# Substitutions in a minibinder against CPPED1

The target was human serine/threonine-protein phosphatase CPPED1.

Target sequence: MSAAEAGGVFHRARGRTLAAFPAEKESEWKGPFYFILGADPQFGLIKAWSTGDCDNGGDEWEQEIRLTEQAVQAINKLNPKPKFFVLCGDLIHAMPGKPWRTEQTEDLKRVLRAVDRAIPLVLVSGNHDIGNTPTAETVEEFCRTWGDDYFSFWVGGVLFLVLNSQFYENPSKCPSLKQAQDQWLDEQLSIARQRHCQHAIVFQHIPLFLESIDEDDDYYFNLSKSTRKKLADKFIHAGVKVVFSGHYHRNAGGTYQNLDMVVSSAIGCQLGRDPHGLRVVVVTAEKIVHRYYSLDELSEKGIEDDLMDLIKKK

Starting binder sequence: SMKVEIEIRADSPETLEEIIEYVKEIAEILVLKVEITREGDTVRVEIKNVDRNLLRMAFTLINAEARRLGAKVEFRIEVDGKTIPWTF

Predicted complex (target, then binder):
Amino acid sequence: MSAAEAGGVFHRARGRTLAAFPAEKESEWKGPFYFILGADPQFGLIKAWSTGDCDNGGDEWEQEIRLTEQAVQAINKLNPKPKFFVLCGDLIHAMPGKPWRTEQTEDLKRVLRAVDRAIPLVLVSGNHDIGNTPTAETVEEFCRTWGDDYFSFWVGGVLFLVLNSQFYENPSKCPSLKQAQDQWLDEQLSIARQRHCQHAIVFQHIPLFLESIDEDDDYYFNLSKSTRKKLADKFIHAGVKVVFSGHYHRNAGGTYQNLDMVVSSAIGCQLGRDPHGLRVVVVTAEKIVHRYYSLDELSEKGIEDDLMDLIKKK
Amino acid sequence: SMKVEIEIRADSPETLEEIIEYVKEIAEILVLKVEITREGDTVRVEIKNVDRNLLRMAFTLINAEARRLGAKVEFRIEVDGKTIPWTF
């Protein structure tokens, strides 16, 4: 374990893998298990929007801190413990080179350090973390701060893939980096087929689609029709069961053939009627079951009995 | 300059009121210049902003909420006085 990891810094993904889950210990089915998914804590967003300054970070983020602390406290109370906590992008609001980015980053690190040490963190890059139009430099900055932008890991015979979805939105200033991810992804999907893994699951910040694979492009929240169809077809052929995303700040999703697209609402600022919340994702041998909880509901009542029964089922 | 004009129709006055309230909330959150008019079963929302991404976000959010409540949505985007195609 590196000195940074021992000193309370996150288990950062390196070498396209996550050391918290060594593959040799995780290659066989060991479920059922569950994990917690959150998205878009996005420190600074509420203030930035309230003042009409969408390009720069807001100069305060106390609300996002309190919400994210509430999320961490709710997770720390869970018994049995989740296998990991994934944050599905837009960790902070200020884009690369913008004011307040360092301060937002350090405050988020401080808040996340309070996550129970037995619960590894999985960090997904969002457009605010890496820029709307990423460059080699913005990608390098993200990787120095949070760990690799794309990687895979195994938990109990299930393959998890973390993708940098900004390469699918706008690779114009980093085409060779997108190509490297594409080559790596094809290799990982081949491994998924060869290994006969129990399930394969993708995390990416930008959803493939919000409701239907055939929906028209929107101007911001989904991937283009040609891009999302190519990715969805690759995922389906490799046996990927579900893609989890944030970005929309609203719960959404749908099914295309055997692939579920699950868009999870925000810990931070909401753009719909959902409460601030987290998604509980239960993995059984047969299926993946998930449910969105408000932070209050999860903290006060924990996981509902039907999901807990699945988690405890042998 | 860019603007989006959204036309929302619903049979229920309660549905139109909910949509108007949502548009006001989104306009406040995103700091949008919004004009809302209504006539009978129709609400028209005009959004002006120089930030293309905010207009895209606002439209997507308003359209999604209106459809969730069962309303019918039509829209038009103008750039420098010219209507441009945007299909769903």

All structures and effects of substitutions were computed, and none was measured experimentally.

Trial 1. Y22A+E25K+I77L was predicted to destabilize the complex greatly relative to the starting binder, the first parent. In helix 1, binder Y22 had hydrogen-bonded to target R250 and the backbone of target L271, and binder E25 had formed a salt bridge with target R273. Binder I77, in strand 4, had no stable contact. The variant could not be placed reliably on the target. Alanine lacks the tyrosine hydroxyl, and lysine would bring a positive charge toward an arginine, so the helix 1 changes were the likelier causes, though neither was isolated.

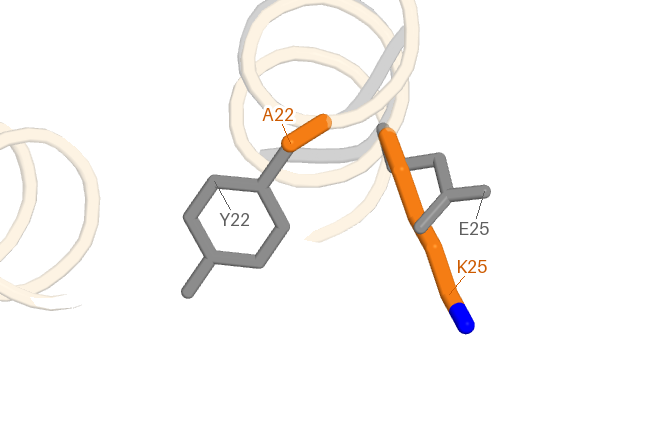
Y22A and E25K, with the parent overlaid on the new pose, old side chains in gray and new ones in orange; target residues, blue in close-ups, are too distant to appear here. Throughout, dashed lines are the polar contacts of just the one model drawn; the description keeps to bonds found in a majority of the models.

Trial 2. Y22Q+T60K was computed to be strongly unfavorable, and the parent was kept. No dependable binding mode emerged. Glutamine can form hydrogen bonds but may not reach the partners of binder Y22. Binder T60, in helix 2, had rested against target D218, F221 and Y248, where a long, charged lysine might fit poorly despite the nearby aspartate. Either substitution could have been responsible.

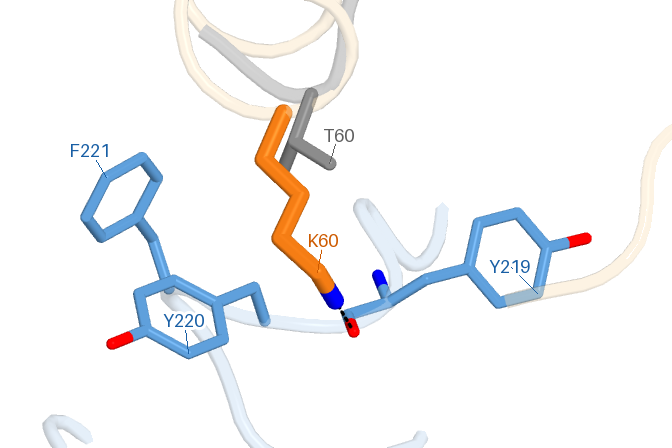
T60K near target Y219, Y220 and F221, with the parent overlaid on the new pose.

Trial 3. With N53D+T60S+A64R, all in helix 2, predicted affinity rose, and the variant became the parent. Binder A64 had only grazed target Y248 and R250, whereas R64 lay against target L210 and D218 and formed salt bridges with E215 and D218. Binder S60 stayed against target D218 and F221, left Y248 and gained a hydrogen bond to the D218 backbone. Binder N53 had packed against target Y220, while D53 only brushed it and nearby residues. The binder also shifted: its I29 and L30 met target L271, its Y22 lost the bond to that residue's backbone, and its I29 left target W49. An arginine reaching into an acidic loop was a plausible source of the gain, but the substitutions were not tested separately.

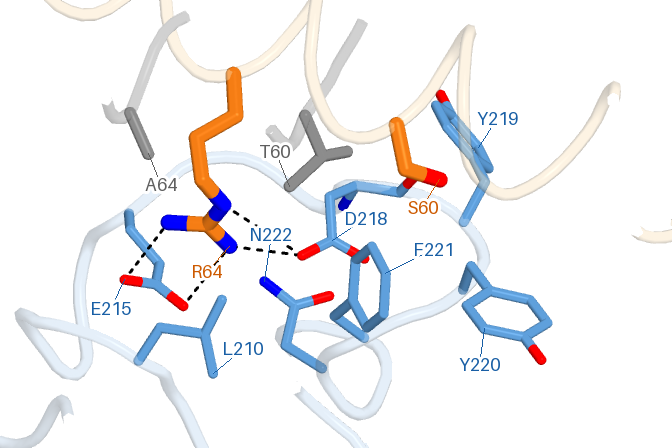
T60S and A64R with target L210, E215, D218, Y219, Y220, F221 and N222.

Trial 4. D53N+S60T+L61H was predicted to be highly deleterious and was not carried forward. Its placement on the target was uncertain. Binder L61, in helix 2, had sat against target F221 and L271, a hydrophobic surface that probably suits leucine better than the more polar histidine. The other substitutions restored the starting residues at binder positions 53 and 60, now alongside R64, and could also have contributed.

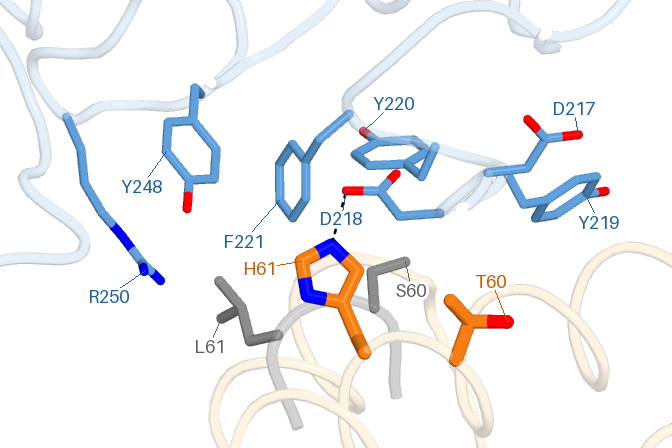
L61H and S60T beside target D217 through F221, Y248 and R250.

Trial 5. For E25Q+D53N+S60T, predicted affinity fell steeply, leaving the parent unchanged. The modelled complex was too uncertain for new contacts to be read. Glutamine resembles glutamate in shape but is uncharged, so it could not preserve the salt bridge from binder E25 to target R273. However, D53N+S60T was shared with trial 4, and the fall could not be assigned to the lost charge.

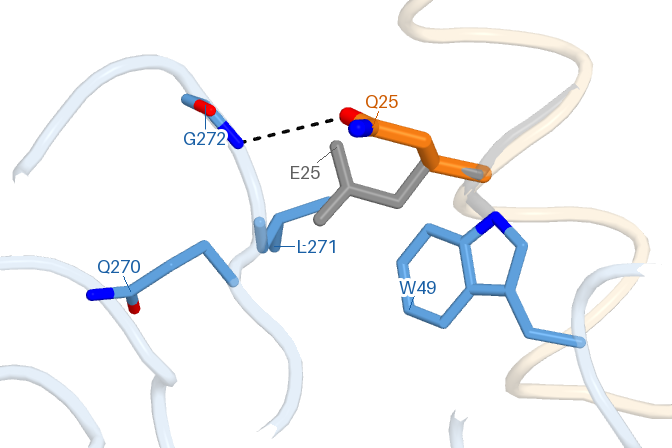
E25Q with target W49, Q270, L271 and G272, the parent superposed on the new pose.

Trial 6. D53N+S60T+R67F was expected to hurt binding severely, and the parent stayed. In the parent, R67 of helix 2 formed a salt bridge with target D216, an interaction unavailable to phenylalanine. The variant had no well-defined position on the target. Weaker attraction to the acidic loop was one possible explanation, and the recurring changes at binder positions 53 and 60 were another.

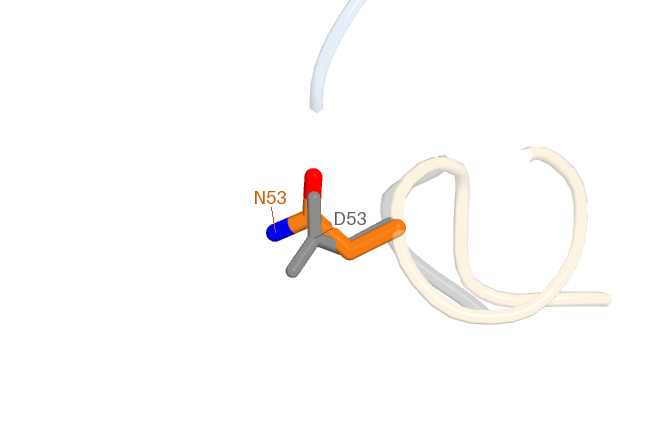
D53N, with the parent superposed on the new pose and no target residue near enough to be drawn.

Trial 7. D53N+S60T+R67L was computed to be very unfavorable and was set aside, again without a trustworthy binding mode. Leucine, like phenylalanine, could not pair with target D216. Since trials 4 through 7 all contained D53N+S60T, the simplest inference was that this pair was poorly tolerated in the shifted, R64-containing interface. The extra methyl group of threonine might, for example, crowd target D218. These trials therefore did not establish the separate importance of binder E25, L61 or R67.

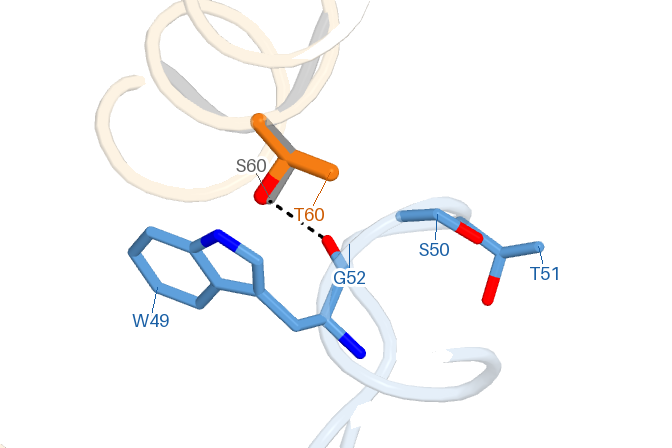
S60T with target W49, S50, T51 and G52, the parent overlaid on the new pose.

Trial 8. V31G was predicted to stabilize the complex greatly and was carried into the new parent. In the binder loop after helix 1, V31 had leaned on target S50. G31 instead made a backbone-to-backbone hydrogen bond with target W49. Binder I29 also regained its packing against W49, and binder S60 gained a hydrogen bond to target D218, although binder D51 lost its bond to the backbone of target D55. Glycine has no side chain and allows backbone angles that valine disfavors, which probably let the main chains approach each other.

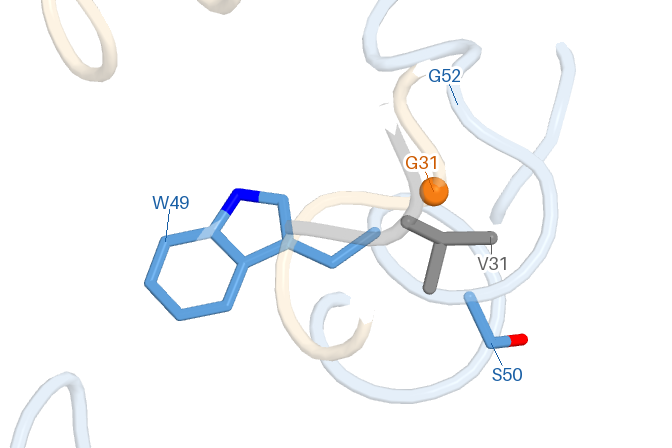
V31G beside target W49, S50 and G52.

Trial 9. F88N was predicted to be neutral, so the parent was retained. At the binder's C terminus, F88 had made only glancing contact with target Y219. The N88 backbone hydrogen-bonded to that tyrosine, as did neighboring binder T87, while binder D51 lost its contacts with target C54. The gains and losses may have cancelled, and the phenyl ring appeared to contribute little.

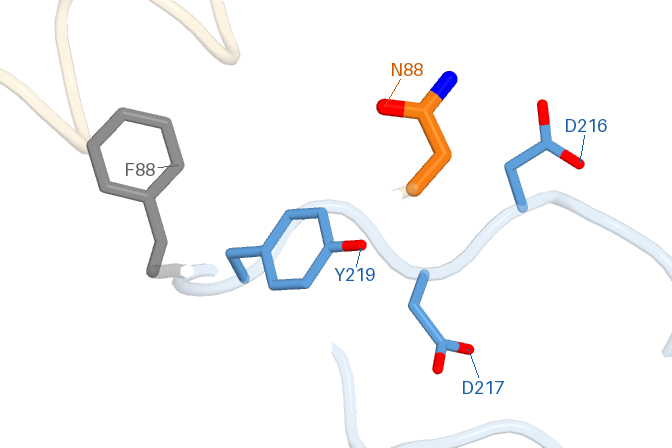
F88N with target D216, D217 and Y219, the parent overlaid on the new pose.

Trial 10. M57V caused a large fall in predicted affinity and was not kept. From helix 2, binder M57 had reached target W49, Y220 and F221, but V57 reached only Y220. Binder I29 lost its packing against target W49, binder S60 lost its packing and a hydrogen bond with target D218, and binder D53 came near the like-charged target D55. The long, flexible methionine seemed to fill the space among the aromatic rings in a way that the short, branched valine could not.

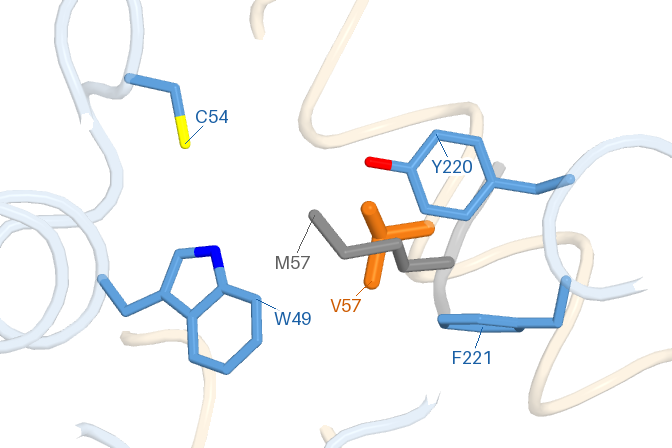
M57V among target W49, C54, Y220 and F221.

Trial 11. F88R was computed to be favorable, and this variant became the parent. Where binder F88 had merely skimmed target Y219, R88 formed a salt bridge with target E169 and hydrogen bonds to the backbones of target D218 and N222. Because asparagine had been neutral here, removing the phenyl ring was unlikely to explain the gain. The reach, positive charge and hydrogen-bond donors of arginine more probably suited this acidic edge of the site.

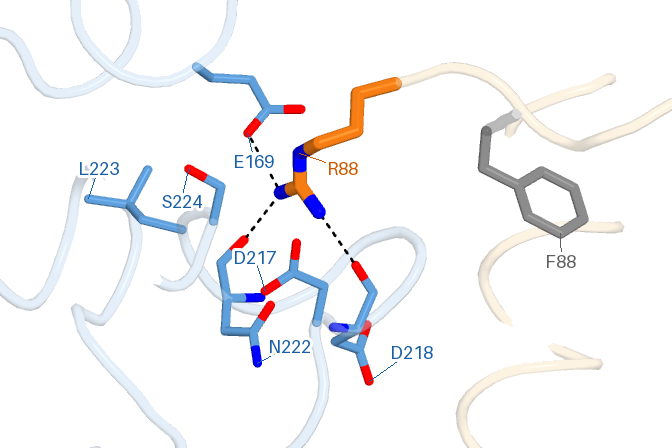
F88R with target E169, D217, D218 and N222 through S224, the parent superposed on the new pose.

Trial 12. I26Y+R56F+M57W was predicted to destabilize the complex severely, and the parent was unchanged. No reliable arrangement of the chains was obtained. Binder I26, in helix 1, had lightly contacted target L271. Binder R56, in helix 2, had formed a salt bridge with target E169, hydrogen-bonded to the backbone of target Y219 and rested on target Y220. Phenylalanine would forfeit the polar interactions, while tryptophan at binder position 57 might overfill the space among target W49, Y220 and F221. The individual costs remained unresolved.

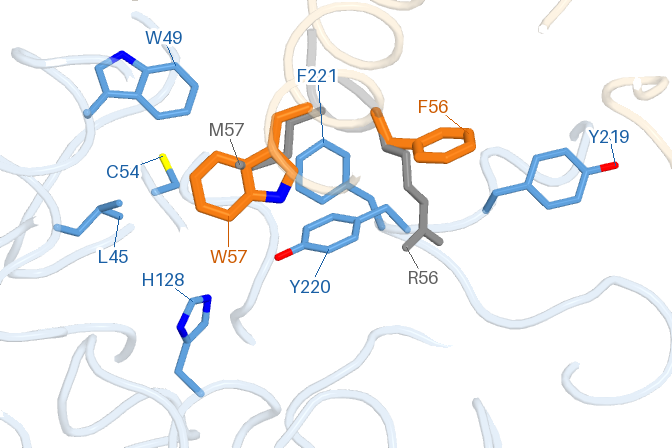
M57W and R56F with target residues including W49, Y219, Y220 and F221.

Trial 13. N49L was expected to hurt binding and was dropped. Binder N49, in strand 3, had scarcely contacted target G52, and L49 made no persistent contact. Elsewhere, binder R88 lost its salt bridge with target E169 and its hydrogen bond to the backbone of target N222, while binder R56 gained packing against target Y219. The losses might account for the outcome, but the local contacts did not explain how they arose.

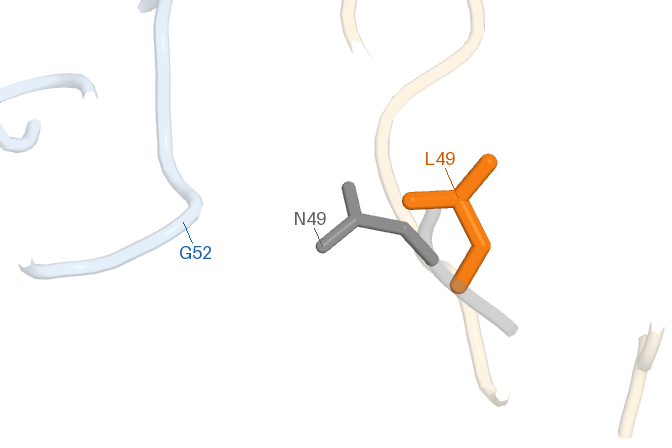
N49L beside target G52.

Trial 14. L61N was predicted to be strongly deleterious, so the parent stood. Binder L61 had packed against target F221 and L271, and the variant could not be positioned with confidence. A shorter, polar amide probably covers this hydrophobic patch poorly and is costly to bury. The outcome agreed with that of the histidine-containing variant in trial 4, and here the position was tested alone.

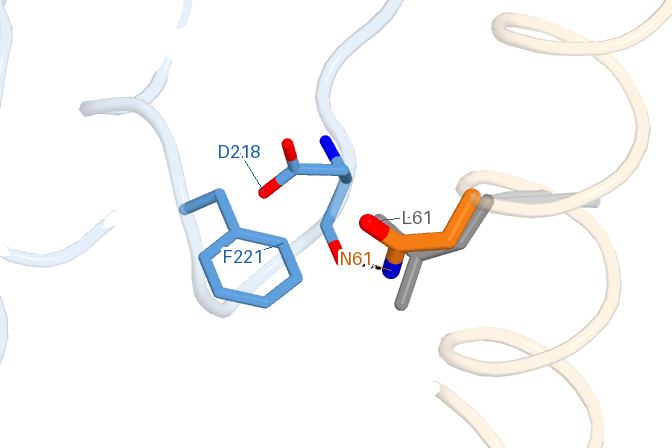
L61N with target D218 and F221, the parent overlaid on the new pose.

The best design was the parent from trial 11. It carried V31G+N53D+T60S+A64R+F88R, had a confidently modelled interface and was predicted to bind far better than the starting binder.

Final binder sequence: SMKVEIEIRADSPETLEEIIEYVKEIAEILGLKVEITREGDTVRVEIKNVDRDLLRMAFSLINREARRLGAKVEFRIEVDGKTIPWTR

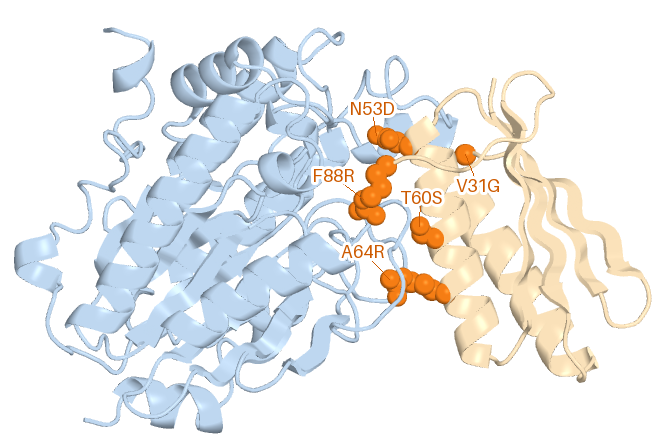
The whole final complex, with the target in pale blue, the binder in pale orange and side chains that differ from the start as orange spheres.

Against CPPED1, the predictions favored a hydrophobic center on target W49, Y220, F221 and L271. Single substitutions supported a long, flexible methionine at binder position 57 and leucine at 61, and binder I29 and L30 extended this packing. Glycine was strongly favored at binder position 31, where the backbone bonded to target W49.

Around that center, the predictions favored complementary charges, with binder R56 and R88 facing target E169 and binder R64 facing target E215 and D218. Binder E25 paired with target R273, and binder Y22 hydrogen-bonded to target R250. Of these residues, only R88 was tested in isolation. Binder D53 and S60, which hydrogen-bonded to target N132 and D218 in the final model, were best kept together with R64.

The predictions disfavored valine at binder position 57, a polar residue at 61, leucine at 49, and the combinations that removed charged or hydrogen-bonding partners of the target or added bulky aromatics at the center.